Client: What surface of the target does this binder cover?

Consultant: It covers a largely hydrophobic patch of beta strands and adjoining loops, with charged residues around it, on the phenylalanyl-tRNA synthetase alpha subunit from Bacteroidota.

Client: Here is the target sequence, possibly a single domain: MRKDIEIPTVEGVDIAAVLEWNEEFMQNTWYAYLFNNTDKDMEAILIVSQASGIIDGEERATGSFRHAFPKLAPKESQKIELFDEAVFQLNNHFFLTFFTDAKLHDKAFTFPANSVSEDKLIELENSDKKGVLAL

And here is the starting minibinder, 89 residues long: NLDFAFFEDGSLLILYYIPGDRFQAVLLKKNEEDGEYDDDELDDAIRTVADAFGVDDVDEDLVDEIKDAIKDDGADEDELEELFKKLLQ

Here is the predicted structure of the unmutated complex.
């Protein structure tokens, strides 16, 4: 007998493109951020990012970038990486794995091409940051 | 079809999947009091991965080498990948 294993929909875990002041660059800078809007610790967090699409009629793809964080507490956020405006015209994918309550979860996020811009900033839940949510 | 991540808190994540199967993981943590991995948990983790890849008879010397590599401070993900590739041949 084959048992179906249901993977629960992961709610309250989001990735956003956040615009914030960078003291080193002396300018507002885009970053990808992970948000834990759950009531549980996220542990053993692994994020892989990749961008792909068409620029000037040619296919382009970045390599994969990998980020690991041991823990993210409830209602907190984690800066993932600088989000270079040069890649906004590509589709940007973020693949997340993490544990809660000793159970593995994964979630995929996408910023569609040309979806990240300052005029689309919103206030983000449980945060004073402003950003554009990935889909 | 194997990936490894060492975290700053000493946790080790082993991610694996076999085509047609679900994405799976083993997460190993050091004991809070002595900062060491439990030997039985290491052994079980290695054999769980081997079993997922259909390895009937594991090379016991390789299991011991993998356990030693995991226990070593500053364990090298490339070394672990090489050892697991040998184990799974």
């Amino acid at each position: 007998m084959r048992k179906d294993i249901e993977i629960p929909t992961v709610e309250g875990v989001d990735i956003a493109a956040v615009l914030e002041w960078n003291e080193e660059f002396m300018q507002n800078t885009w970053y990808a951020y992970l948000f834990n809007n759950t009531d549980k610790d996220m542990e053993a967090i692994l994020i892989v990012s990749q961008a792909s699409g068409i620029i000037d009629g040619e296919e382009r793809a970045t390599g994969s970038f990998r980020h690991a964080f041991p823990k993210l507490a409830p209602k907190e956020s984690q800066k993932i990486e600088l989000f270079d405006e040069a890649v906004f015209q590509l589709n940007n994918h973020f693949f997340l794995t993490f544990f809660t309550d000793a159970k593995l979860h994964d979630k995929a996020f996408t910023f569609p091409a040309n979806s990240v811009s300052e005029d689309k900033l919103i206030e983000l839940e449980n945060s004073d940051k402003k950003g554009v949510l990935a889909l | 079809n194997l990936d490894f991540a060492f975290f700053e808190d000493g946790s080790l994540l082993i991610l694996y999947y076999i085509p047609g199967d679900r994405f799976q993981a083993v997460l190993l943590k050091k004991n809070e009091e002595d900062g060491e991995y439990d030997d039985d948990e290491l052994d079980d983790a290695i054999r769980t991965v081997a079993d997922a890849f259909g390895v009937d008879d594991v090379d016991e010397d390789l299991v011991d080498e993998i356990k030693d590599a995991i226990k070593d401070d500053g364990a090298d993900e490339d070394e672990l990948e090489e050892l697991f590739k040998k184990l799974l041949q």

How should I read the trials?

Consultant: All structures and effects on binding are computed, so treat them as plausible estimates rather than measurements. Each trial makes replacements in the best binder so far, the reference, and is compared with it.

Client: What happens with isoleucine in place of Phe7 and tyrosine in place of Arg22?

Consultant: The modelled interface deteriorates. Phe7, on the binder's first strand, lies against target Ala44, Ile45, Ala68, Phe69 and Pro70, while binder loop residue Arg22 meets target Ile7. The variant cannot be placed reliably, so blaming the lost ring is only an inference.

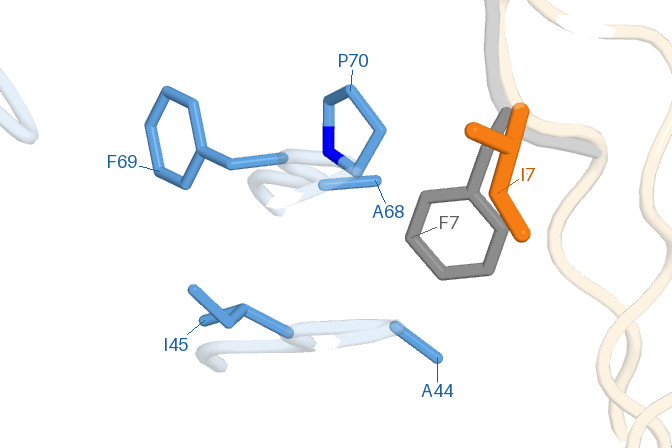
Isoleucine in place of Phe7, overlaid on the reference pose near target Ala44 and Phe69, with the old side chain gray, the new one orange and target residues blue. Only one of the repeated predictions is pictured each time, with dashes for its possible hydrogen bonds; a bond that most other predictions lack is treated as absent in the text.

Client: And glycine in place of Ala25?

Consultant: This is predicted to bind much more tightly and becomes the reference. Ala25, on the binder's third strand, rests on target Phe99 and Leu104. Glycine only grazes them, but binder Leu15 now reaches target Leu104. Removing the methyl group may let the sheet settle closer.

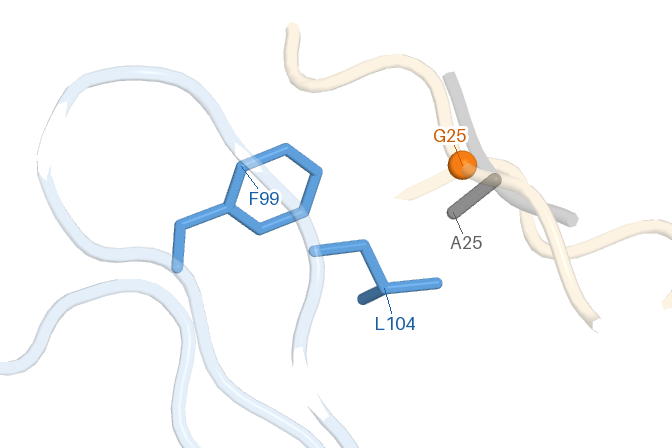
Glycine in place of Ala25, beside target Phe99 and Leu104.

Client: What about valine in place of Phe7 and tyrosine in place of Glu77?

Consultant: The modelled interface deteriorates sharply, leaving no dependable pose. Glu77, on the binder's third helix, only brushes target Arg66, so the likelier cost is trading a broad ring for a short, branched side chain.

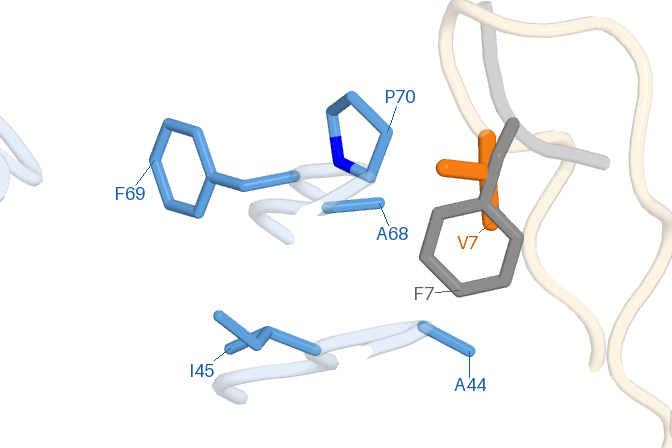
Valine in place of Phe7, with target Ala44, Phe69 and Pro70.

Client: Suppose we have tyrosine in place of Phe7, methionine in place of Ser11, proline in place of Phe23 and glutamate in place of Asp51?

Consultant: The modelled interface improves greatly, and all four are carried forward. Tyrosine keeps the ring's contacts and adds hydrogen bonding to the backbone of target Ala44 and Ile45. Methionine, on the second strand, reaches target Ala44 and Pro70, where serine makes no lasting contact, though binder Asp9 leaves that proline. The binder's new loop proline rests against target Asp106, which Phe23 only skims. Position 51, on the first helix, stays clear of the target. No single replacement can take the credit.

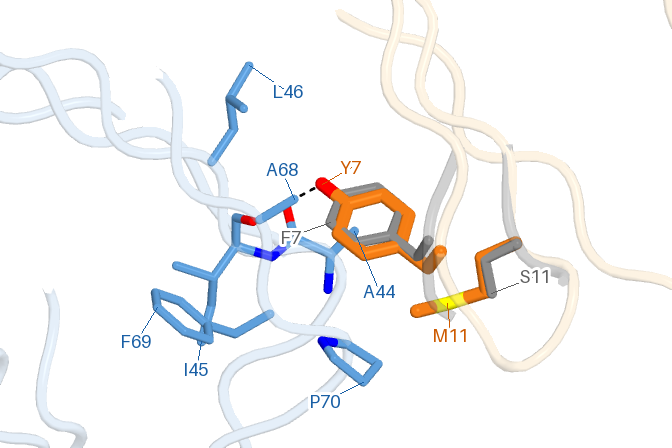
Tyrosine in place of Phe7 and methionine in place of Ser11, near target Ala44, Ile45 and Pro70.

Client: How about tryptophan in place of Asp3, valine in place of Arg22, methionine in place of Gln24 and phenylalanine in place of Val26?

Consultant: That is predicted to bind far more weakly. Tryptophan, on the first strand, covers target Leu46, Val48, Ser64 and Arg66 but gives up a salt bridge to that arginine. Bridges from binder Arg22 to target Asp106 and binder Lys29 to target Glu43 also disappear, while positions 24 and 26 touch little either way. Binder Asp78 and Glu81 now pair with target Arg66, apparently without making up the loss.

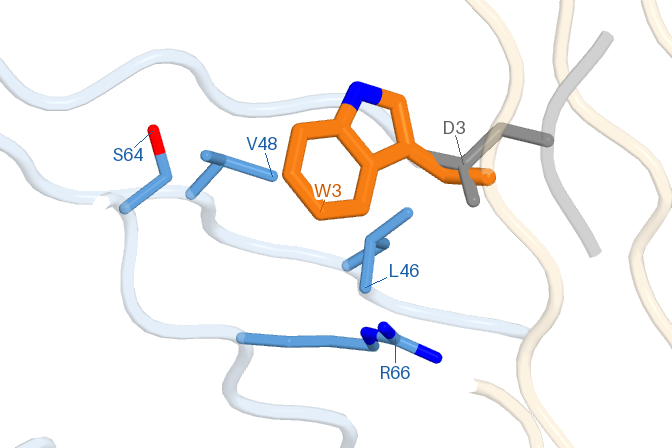
Tryptophan in place of Asp3, with target Leu46, Val48, Ser64 and Arg66.

Client: And valine in place of Ala5, with threonine in place of Ala75?

Consultant: The modelled interface improves, making this the reference. On the first strand, alanine scarcely reaches target Leu46, whereas valine sits against it, although binder Leu13 loses its own contact there. Loop position 75 stays off the target, so better hydrophobic filling by valine is the likely, though unisolated, cause.

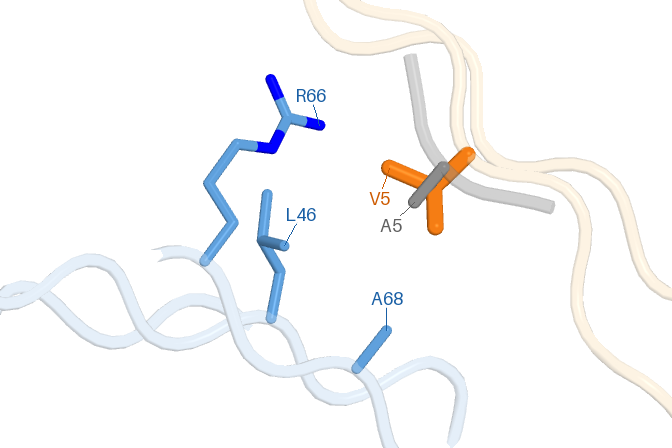
Valine in place of Ala5, near target Leu46, Arg66 and Ala68.

Client: What comes of methionine in place of Tyr7 and tyrosine in place of Leu13?

Consultant: The design is predicted to bind much more weakly. Methionine keeps only target Ala44 and loses the backbone hydrogen bonding. The new second-strand tyrosine retains target Phe99 and adds Ala44 and Leu46, but binder Met11 and Leu15 each lose packing. A ring nearby seems no substitute for one at position 7.

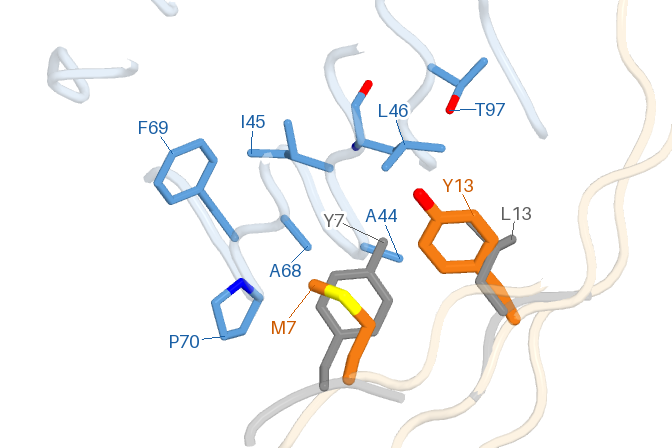
Methionine in place of Tyr7 and tyrosine in place of Leu13, near target Ala44, Ile45 and Leu46.

Client: Take leucine in place of Tyr7, methionine in place of Leu15, aspartate in place of Arg22 and isoleucine in place of Pro23.

Consultant: Here the modelled interface deteriorates badly. Of tyrosine's partners, leucine keeps only target Ala44. Aspartate loses arginine's hold on target Ile7 and Asp106, and may be repelled by the latter. Position 15 shifts from target Leu104 to Leu46, and position 23 from target Asp106 to Leu104.

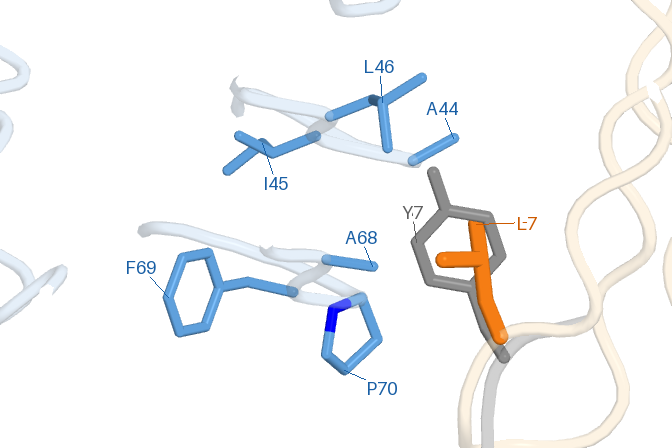
Leucine in place of Tyr7, with target Ala44, Ile45 and Phe69.

Client: What of tyrosine in place of Leu13, lysine in place of Pro23, leucine in place of Gly25 and alanine in place of Leu27?

Consultant: It is predicted to bind far more weakly, and its placement is uncertain. In the reference, both leucines meet target Phe99 and the proline meets target Asp106. Adding bulk at 13 and 25 while trimming 27 plausibly spoils that fit.

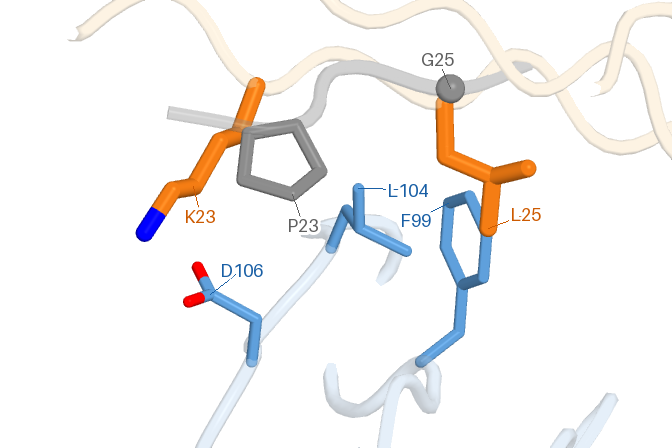
Lysine in place of Pro23 and leucine in place of Gly25, overlaid on the reference pose by target Phe99, Leu104 and Asp106.

Client: And valine in place of Met11, histidine in place of Leu15, phenylalanine in place of Gln24 and asparagine in place of Lys29?

Consultant: The modelled interface deteriorates severely, with no trustworthy pose to explain why. Valine may be too short for target Ala44 and Pro70, histidine may be too polar for target Leu104, and asparagine lacks the charge to pair with target Glu43. Binder Gln24 has little contact to lose.

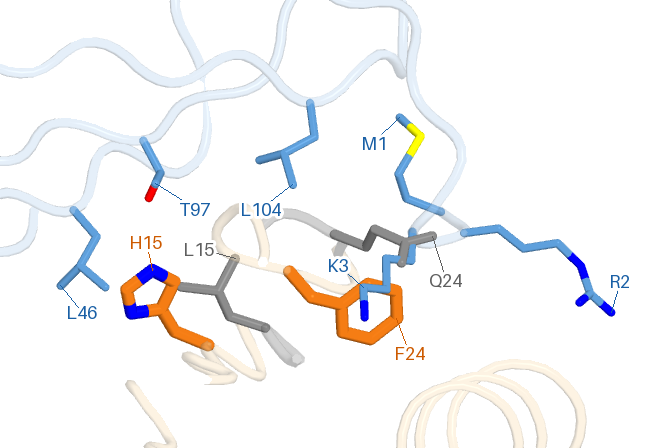
Histidine in place of Leu15 and phenylalanine in place of Gln24, with target Leu46, Thr97 and Leu104.

Client: How does asparagine in place of Pro23 fare with glutamine in place of Leu27?

Consultant: That variant is predicted to bind much more weakly. Asparagine only brushes target Asp106 and Leu104. Glutamine, on the third strand, keeps target Phe99 and hydrogen-bonds to target Glu43, but loses target Ala44. An added hydrogen bond apparently does not repay the lost packing.

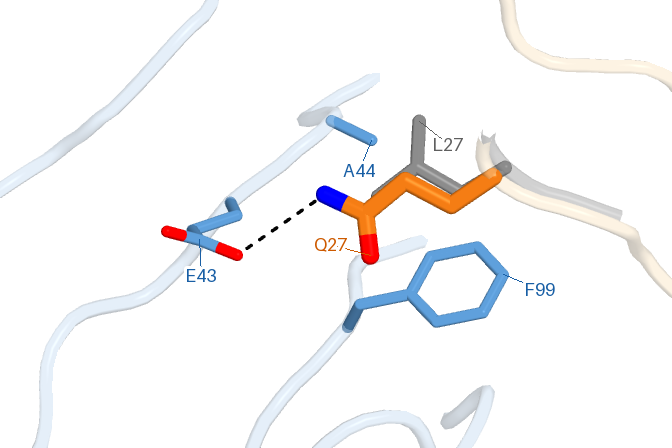
Glutamine in place of Leu27, beside target Glu43, Ala44 and Phe99.

Client: Consider glutamate in place of Asp3, lysine in place of Tyr7, valine in place of Leu15 and tyrosine in place of Lys29.

Consultant: The modelled interface deteriorates greatly. Lysine hydrogen-bonds to the backbone of target Ala68 and keeps Pro70, but abandons Ala44, Ile45 and Phe69. Position 15 trades target Leu104 for Leu46. Salt bridges to target Arg66 and Glu43 vanish, even though glutamate preserves aspartate's charge. Packing gained elsewhere seems insufficient.

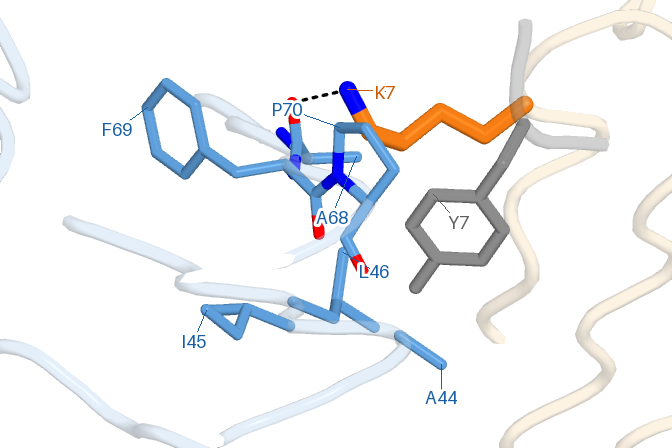
Lysine in place of Tyr7, near target Ala44, Ala68 and Pro70.

Client: What about glutamate in place of Tyr7, phenylalanine in place of Met11, asparagine in place of Gln24 and arginine in place of Leu27?

Consultant: This trial's design is predicted to bind far more weakly and has no reliable position on the target. Binder Tyr7, Met11 and Leu27 gather around target Ala44 in the reference, and burying charges in that nonpolar cluster is probably costly.

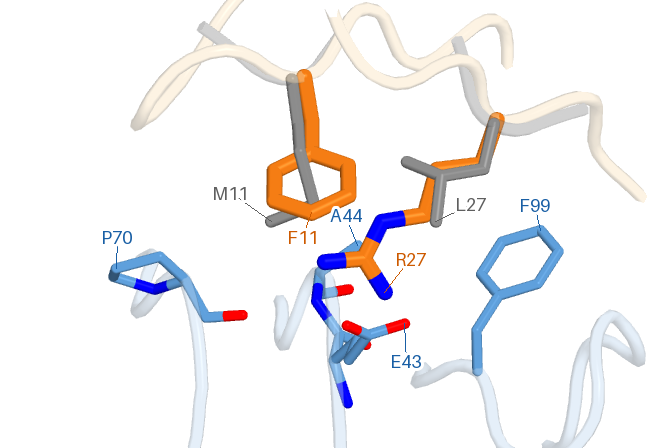
Arginine in place of Leu27 and phenylalanine in place of Met11, overlaid on the reference pose by target Glu43, Ala44, Pro70 and Phe99.

Client: And phenylalanine in place of Tyr7, serine in place of Met11, tyrosine in place of Pro23 and asparagine in place of Ala52?

Consultant: The modelled interface deteriorates steeply. Phenylalanine preserves the ring's packing without the hydrogen bonding, serine loses target Ala44 and Pro70, and the loop tyrosine hardly reaches target Asp106. Helix position 52 stays away. This echoes the earlier gain involving positions 7, 11 and 23, still without separating them.

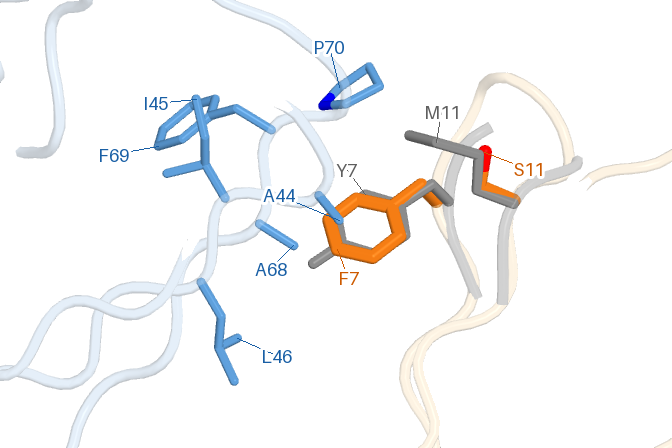
Phenylalanine in place of Tyr7 and serine in place of Met11, near target Ala44, Ile45 and Pro70.

Client: What follows from tyrosine in place of Gly25 and tryptophan in place of Leu27?

Consultant: The binder is predicted to bind much more weakly. Tyrosine meets target Thr97 and Leu104 and hydrogen-bonds to Asp106, while tryptophan keeps target Phe99 and swaps Ala44 for Leu104. The whole binder sits differently, however, suggesting that the large rings push it out of a better fit.

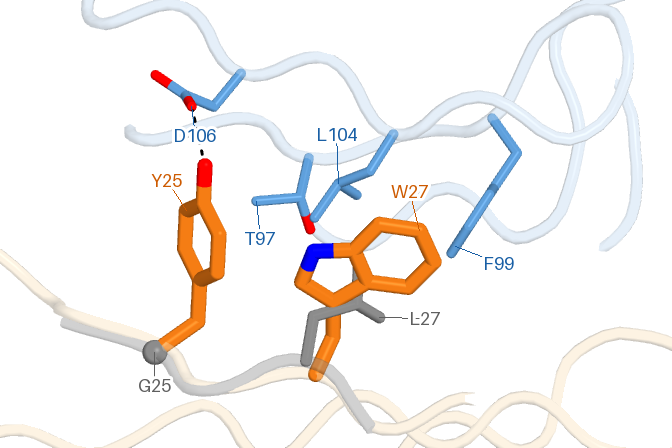
Tyrosine in place of Gly25 and tryptophan in place of Leu27, with the reference overlaid on the variant's pose by target Thr97, Phe99, Leu104 and Asp106.

Client: And histidine in place of Tyr7, with tyrosine in place of Leu27?

Consultant: The modelled interface deteriorates heavily, and no convincing pose emerges. Histidine's smaller ring may fall short of the backbone at target Ala44 and Ile45, and tyrosine may crowd the space by target Phe99.

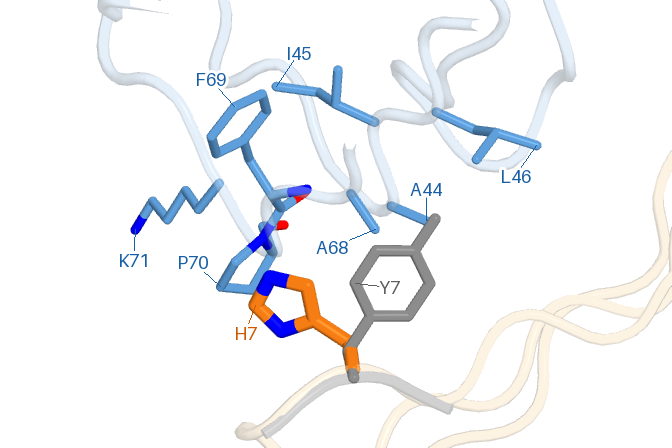
Histidine in place of Tyr7, overlaid on the reference pose near target Ala44, Ile45 and Phe69.

Client: Which design is best overall?

Consultant: The one carrying Val5, Tyr7, Met11, Pro23, Gly25, Glu51 and Thr75. Its interface is confidently modelled, and it is predicted to bind much more tightly than the start. Its sequence is: NLDFVFYEDGMLLILYYIPGDRPQGVLLKKNEEDGEYDDDELDDAIRTVAEAFGVDDVDEDLVDEIKDAIKDDGTDEDELEELFKKLLQ

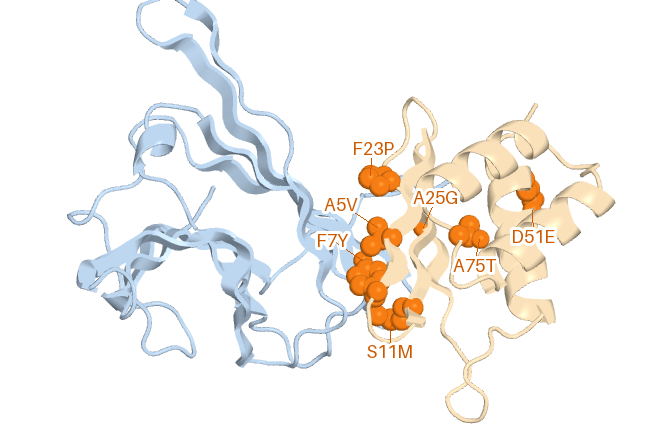
The final complex, with the target pale blue, the binder pale orange and side chains that differ from the start as orange spheres.

Client: So what does this target want from a binder?

Consultant: The predictions favor a close-fitting hydrophobic sheet with tyrosine at position 7, whose ring packs around target Ala68 to Pro70 and whose hydroxyl can reach the backbone of target Ala44 and Ile45. Around it they favor valine at 5 against target Leu46, methionine at 11 against target Ala44 and Pro70, leucines at 13, 15 and 27 over target Phe99 and Leu104, proline at 23 and glycine at 25. At the rim, binder Asp3, Arg22 and Lys29 complement target Arg66, Asp106 and Glu43, respectively.

Only the glycine's benefit is shown in isolation. With that caution, the predictions argue against losing the tyrosine, adding bulk at 25 and 27, putting polar or charged side chains in place of the leucines, and breaking the rim's salt bridges.